Client: The target is a glutathione-specific gamma-glutamylcyclotransferase from Rhodospirillales, possibly just one domain of it: MSTGAENANASITGELIWPDEGGVAWVFGYGSLMWEPGFPYLERRRALLIGYHRSLCILSIRNRGTVERPGLALGLDRGGACRGFAFRIHPDDVEAARVYLWEREMSHGVYVPKSLPVRFPDATRTRALVFVARLGHPQYVRDDEHERAAELVAQGVGICGTALDYLRNVVGHLDEFGIADCPLHRVLIRAEAIAVRNRGDTA

The starting binder is a nanobody, numbered sequentially along its chain: QVQLQESGGGLVEAGGSLRLSCLGSGLISDLVQVGWFRQAPGKEREFVASILMKLGYTNYADSVKGRFTISRDNAKNTVYLQMSSLKPEDTAVYYCAGITPDQNEVWGQGTQVTVSS

Where does it sit?

Consultant: Mostly on target loops: one region includes Ile61, Val67, Glu68 and Pro70, and another runs from Arg134 to Asp144. Beside them lie the target's Leu59, on a strand, and a helix bearing Arg148, Glu151, Leu152 and Gln155. The nanobody uses its CDR loops and part of its framework. All structures and binding effects here are predicted by computation, not measured in a laboratory.

Client: What happens with tyrosine in place of the binder's Glu105, in CDR3?

Consultant: That design is predicted to bind more weakly than the baseline, our best design so far. Glu105 forms a salt bridge with target Arg134, hydrogen-bonds to target His137, and lies against that histidine and Pro138. The tyrosine design has no reliable placement on the target, but losing the negative charge is a plausible cause.

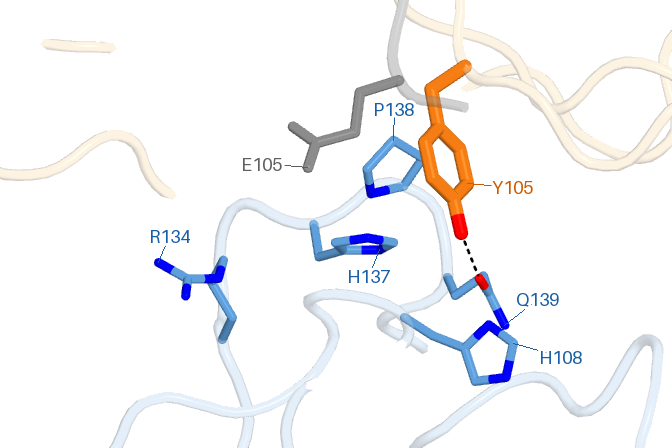
Tyrosine (orange, the new side chain) in place of binder Glu105 (gray, the old), with target residues including Arg134, His137 and Pro138 in blue. In every panel, a dashed line is a polar contact in that particular model; some don't hold up in repeat predictions, and the text doesn't count them.

Client: And threonine in place of the binder's Pro101, also in CDR3?

Consultant: It is predicted to be deleterious. Pro101 rests against target Val67, and where threonine would sit is uncertain. Proline offers a nonpolar ring and restrains the backbone, so the substitution may sacrifice both packing and loop shape.

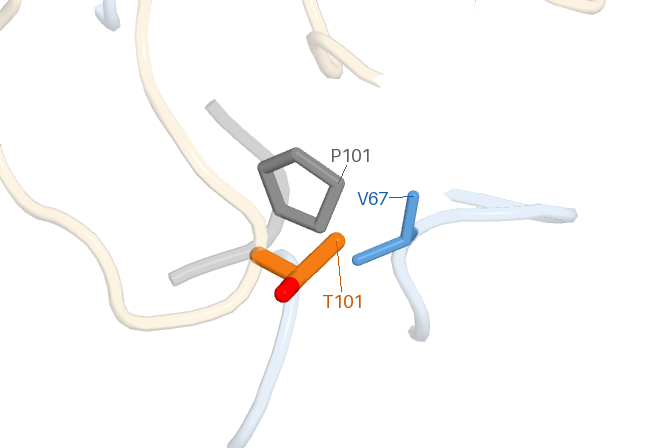
Threonine in place of binder Pro101, with target Val67.

Client: In CDR2, what about proline in place of the binder's Tyr57?

Consultant: Weaker binding is predicted. Tyr57 lies along the target helix, against Arg148 and Leu152, and hydrogen-bonds to Glu151. The model gives no trustworthy arrangement for the variant, but proline has neither tyrosine's reach nor its hydroxyl, and could also bend the loop.

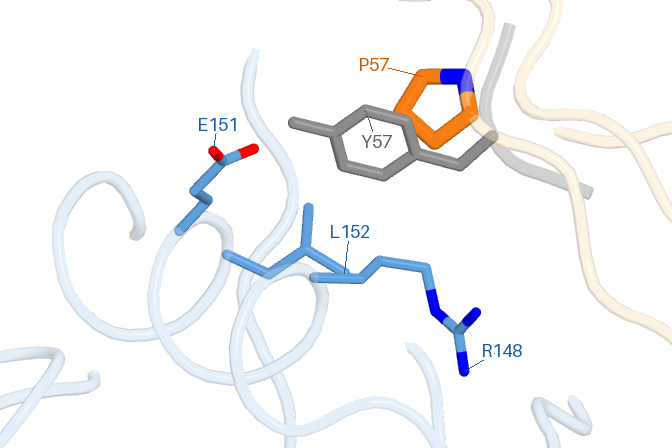
Proline in place of binder Tyr57, with target Arg148, Glu151 and Leu152.

Client: Next door, aspartate in place of the binder's Gly56?

Consultant: This design is predicted to bind more tightly and becomes the baseline. Neither residue keeps a lasting contact with the target, so contacts don't explain the gain. An effect on CDR2's shape or the binder's charge is possible, but conjectural.

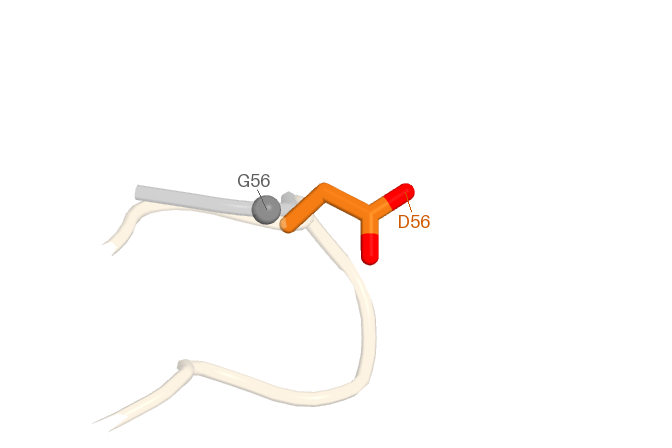
Aspartate in place of binder Gly56, with no target residue near enough to be drawn.

Client: How does tyrosine fare in place of the binder's Gln103, in CDR3?

Consultant: It is predicted to be strongly deleterious. Gln103 touches target Ile61 and hydrogen-bonds to target Gln139. With tyrosine the complex cannot be modelled dependably; perhaps the rigid ring fails to fit where a slender, flexible amide does.

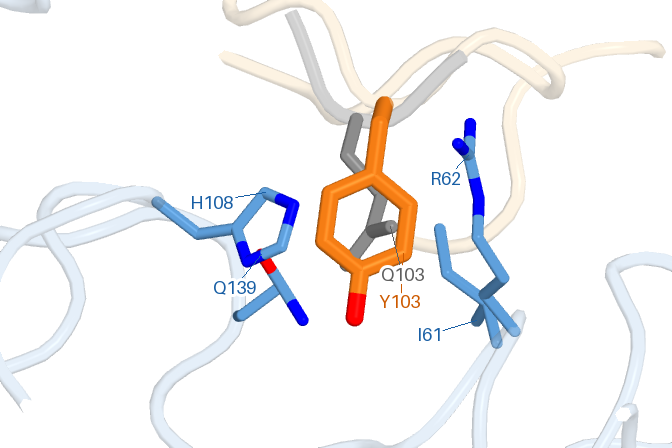
Tyrosine in place of binder Gln103, with target Ile61, Arg62, His108 and Gln139.

Client: What about asparagine in place of the binder's Glu105?

Consultant: The prediction is much weaker binding. The new contacts are unclear, but asparagine is shorter than glutamate and uncharged. It cannot form the salt bridge to target Arg134 and may fall short of target His137, so polarity alone seems insufficient.

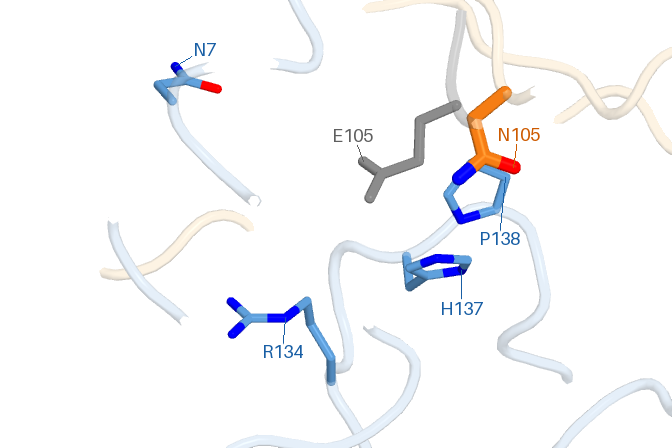
Asparagine in place of binder Glu105, with target residues including Arg134, His137 and Pro138.

Client: In CDR1, leucine in place of the binder's Gln33?

Consultant: That is predicted to bind far more weakly. Gln33 leans on target Leu59 and hydrogen-bonds to the target backbone at Pro138 and Tyr140. No convincing binding geometry emerges with leucine. It might suit Leu59, but it would leave those backbone groups without their polar partner.

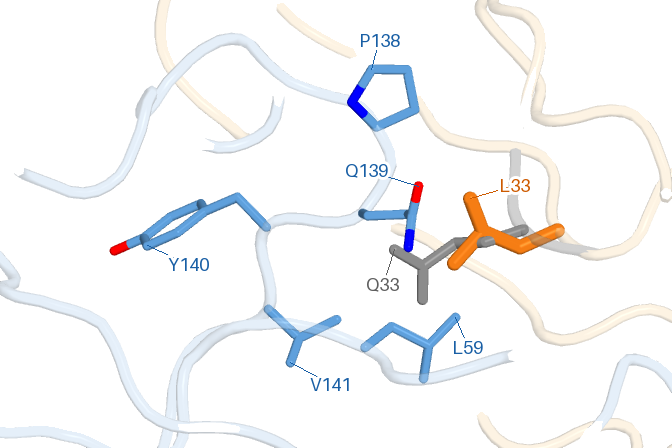
Leucine in place of binder Gln33, with target Leu59 and Pro138 through Val141.

Client: And methionine in place of the binder's Glu105?

Consultant: A strongly deleterious effect is predicted, with the binder's position left unresolved. Methionine roughly matches glutamate's length and flexibility, but cannot reproduce its bonds to target Arg134 and His137. I infer that the carboxylate matters more than filling the space.

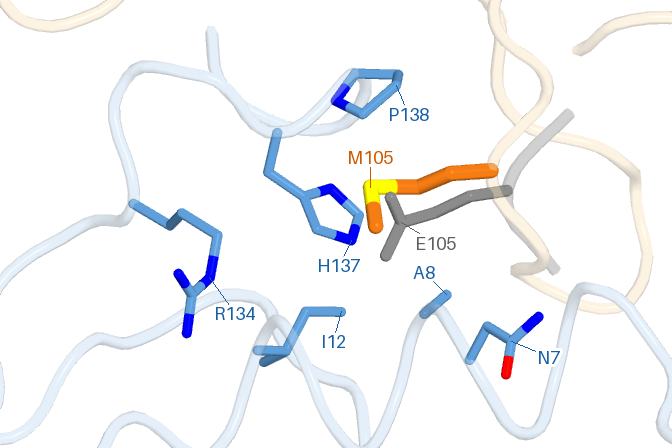
Methionine in place of binder Glu105, with target residues including Arg134, His137 and Pro138.

Client: What does isoleucine do in place of the binder's Leu52, in CDR2?

Consultant: It is predicted to be beneficial, and joins Asp56 in the baseline. Leu52 sits against target Leu59 and Pro70, whereas isoleucine only grazes those residues and Leu152. Elsewhere, though, binder Phe47 gains contact with target Arg142, and binder Leu55 with target Pro70. Branching closer to the backbone may let the surrounding surface settle better.

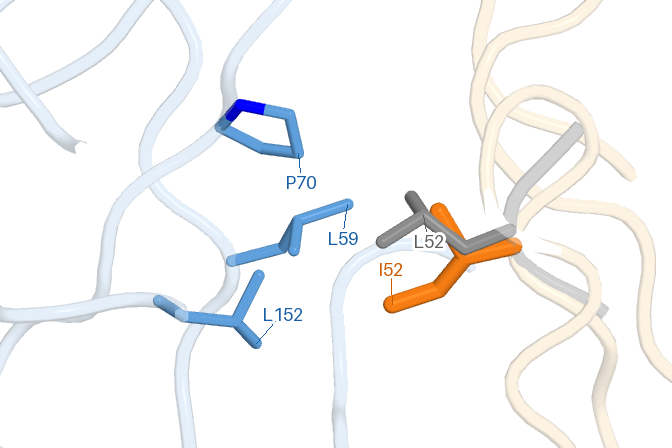
Isoleucine in place of binder Leu52, with target Leu59, Pro70 and Leu152.

Client: How about leucine in place of the binder's Val32, in CDR1?

Consultant: Binding is predicted to be much weaker. Val32 nestles against target Ile61 and Val67, and the leucine design finds no well-defined fit. Both side chains are hydrophobic, so size or shape is the likely problem: this patch may have no room for an extra carbon.

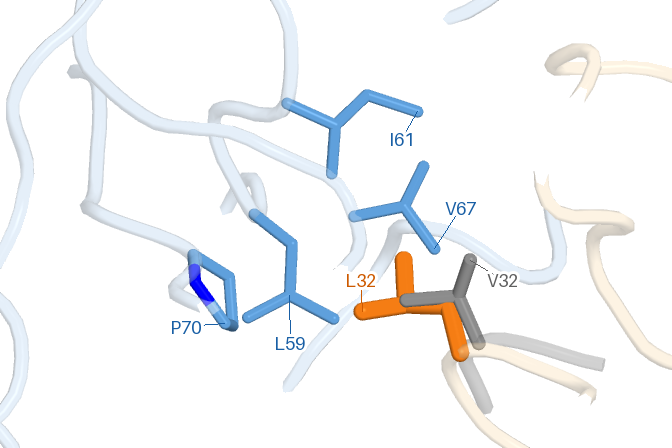
Leucine in place of binder Val32, with target Leu59, Ile61, Val67 and Pro70.

Client: And leucine in place of the binder's Ile99, in CDR3?

Consultant: Tighter binding is predicted, so the baseline now carries Asp56, Ile52 and Leu99. Isoleucine contacts target Pro138; leucine keeps that contact and also reaches target Ile61 and Gln139. Moving the branch outward apparently lets a side chain of the same size span both target loop regions.

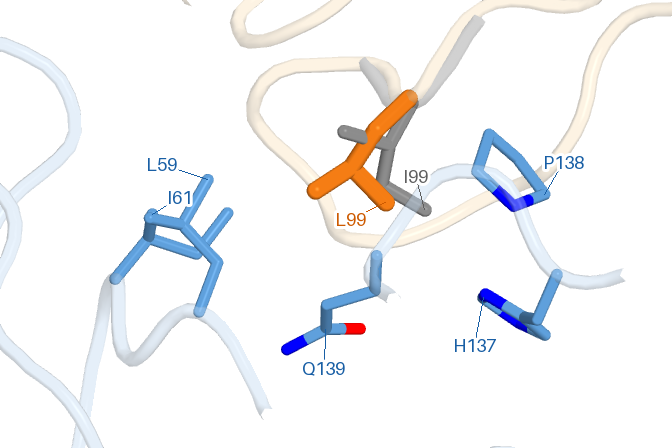
Leucine in place of binder Ile99, with target residues including Ile61, Pro138 and Gln139.

Client: What about tyrosine in place of the binder's Thr58, in CDR2?

Consultant: It is predicted to be neutral, and the baseline keeps threonine. Thr58 has a backbone hydrogen bond with target Arg148, which tyrosine merely brushes. Binder Asn59 also loses its contact with target Arg142, and binder Arg45 comes near the similarly charged target Arg134. These changes look unfavorable, so the contacts don't account for the even result.

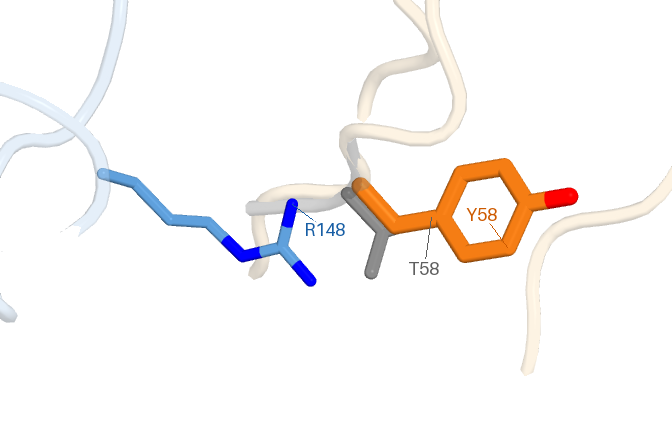
Tyrosine in place of binder Thr58, with target Arg148.

Client: And tyrosine in place of the binder's Gln33?

Consultant: This design is predicted to bind much more weakly, and how it would dock is uncertain. Tyrosine can hydrogen-bond, but its hydroxyl sits at the end of a bulky ring. Like leucine, it probably cannot replace the amide's bonds to the target backbone at Pro138 and Tyr140.

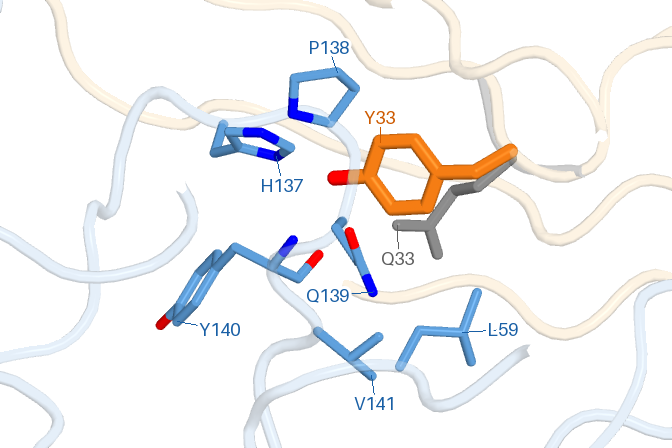
Tyrosine in place of binder Gln33, laid onto the earlier design's pose, with target Leu59 and His137 through Val141.

Client: What happens with phenylalanine in place of the binder's Leu99?

Consultant: It is predicted to be strongly deleterious. The ring retains leucine's contacts with target Ile61, Pro138 and Gln139 and adds target Leu59, while binder Asn59 loses touch with target Arg142. That doesn't fully explain so large a drop, though the ring may crowd the interface. Touching more residues need not mean fitting better.

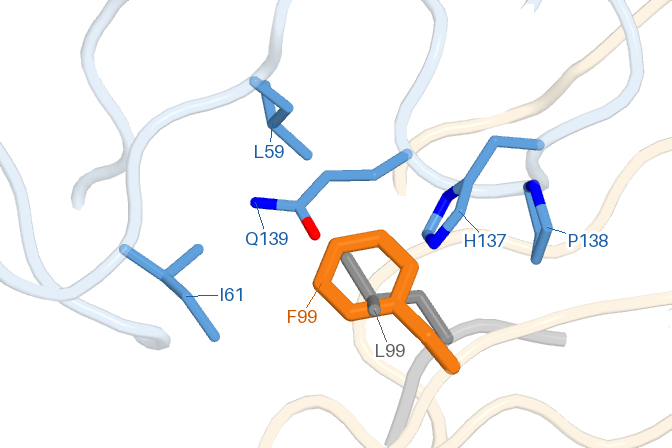
Phenylalanine in place of binder Leu99, with target residues including Leu59, Ile61, Pro138 and Gln139.

Client: In CDR2, valine in place of the binder's Lys54?

Consultant: Predicted binding is essentially unchanged, so lysine stays. Lys54 forms a salt bridge with target Glu68 in the starting design, but in the current baseline it only skims Glu68 and Val67. Valine instead rests on target Pro70, plausibly trading one modest interaction for another.

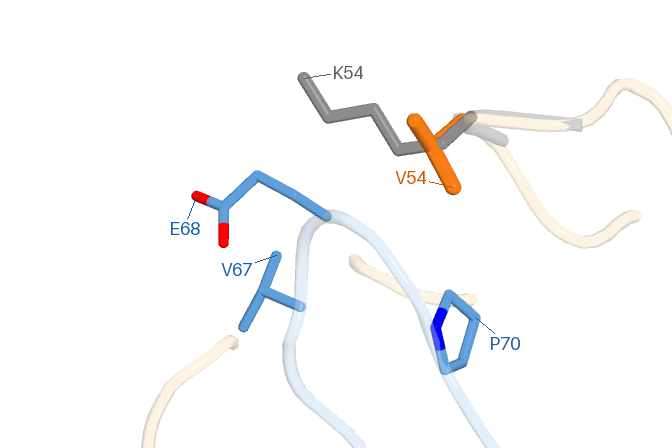
Valine in place of binder Lys54, with target Val67, Glu68 and Pro70.

Client: What about methionine in place of the binder's Glu105 again, now with Ile52 and Leu99 present?

Consultant: Once more it is predicted to bind far more weakly, without a credible bound structure. The gains elsewhere apparently cannot make up for losing glutamate's bonds to target Arg134 and His137.

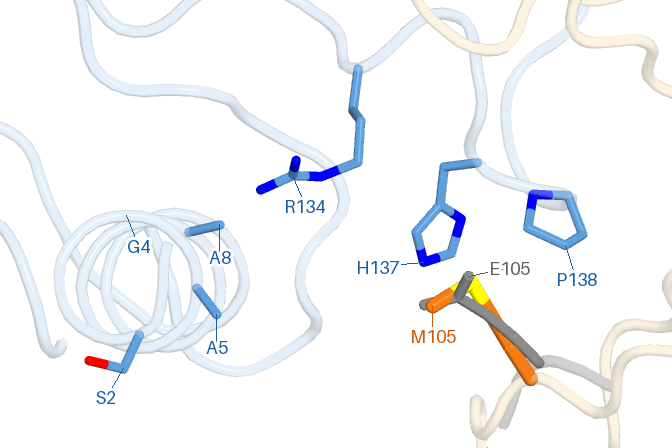
Methionine in place of binder Glu105, with target residues including Arg134, His137 and Pro138.

Client: And valine in place of the binder's Leu55, in CDR2?

Consultant: The substitution is predicted to be neutral and is not carried forward. Leu55 lies against target Pro70, while valine makes only glancing contact with target Leu152 and Gln155. Binder Leu99 also loses contact with target Ile61. This suggests that neither lost contact is essential, and that Leu99's advantage may not rest on Ile61 alone.

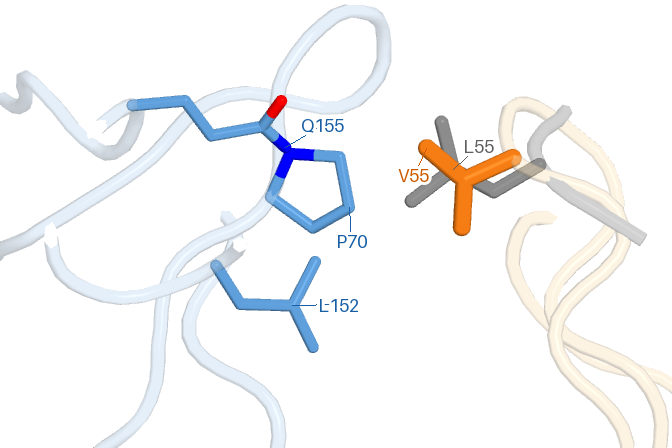
Valine in place of binder Leu55, with target Pro70, Leu152 and Gln155.

Client: Which design is best overall?

Consultant: The one with isoleucine in place of the binder's Leu52, aspartate in place of Gly56 and leucine in place of Ile99. It is predicted to bind far more tightly than the start, with a confidently modelled interface. Its sequence is: QVQLQESGGGLVEAGGSLRLSCLGSGLISDLVQVGWFRQAPGKEREFVASIIMKLDYTNYADSVKGRFTISRDNAKNTVYLQMSSLKPEDTAVYYCAGLTPDQNEVWGQGTQVTVSS

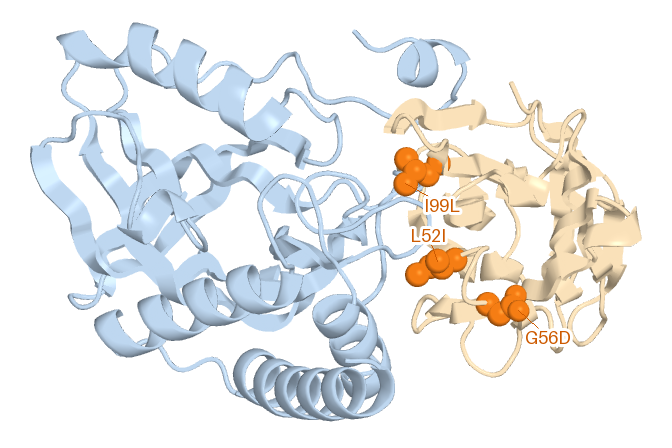
The whole final complex, with the target pale blue, the binder pale orange, and the side chains that differ from the start as orange spheres.

Client: So what does this target want from a binder?

Consultant: The predictions favor precise polar partners for the target's loop from Arg134 to Tyr140: glutamate at binder position 105 for Arg134 and His137, and glutamine at 33 for the backbone. They also favor snug nonpolar contacts, with binder Val32 against target Ile61 and Val67, binder Pro101 against Val67, and binder Leu99 beside target Pro138. Binder Gln103 is preferred next to target Ile61, and binder Tyr57 along the target helix.

The binder's framework contributes too, though no substitution tests it. Its Phe37 and Trp107 cover target Pro138, its Phe47 meets target Tyr140 and Arg142, and its Asp62 and Lys65 pair with target Arg142 and Asp144, respectively.

CDR2 offers the most room for adjustment: binder Ile52 and Asp56 are favored despite little or no direct contact, and positions 54, 55 and 58 tolerate the substitutions tried. The predictions advise against removing the binder's charge at 105, its amide at 33 or its proline at 101, putting proline at 57, or adding bulk at 32, 99 or 103.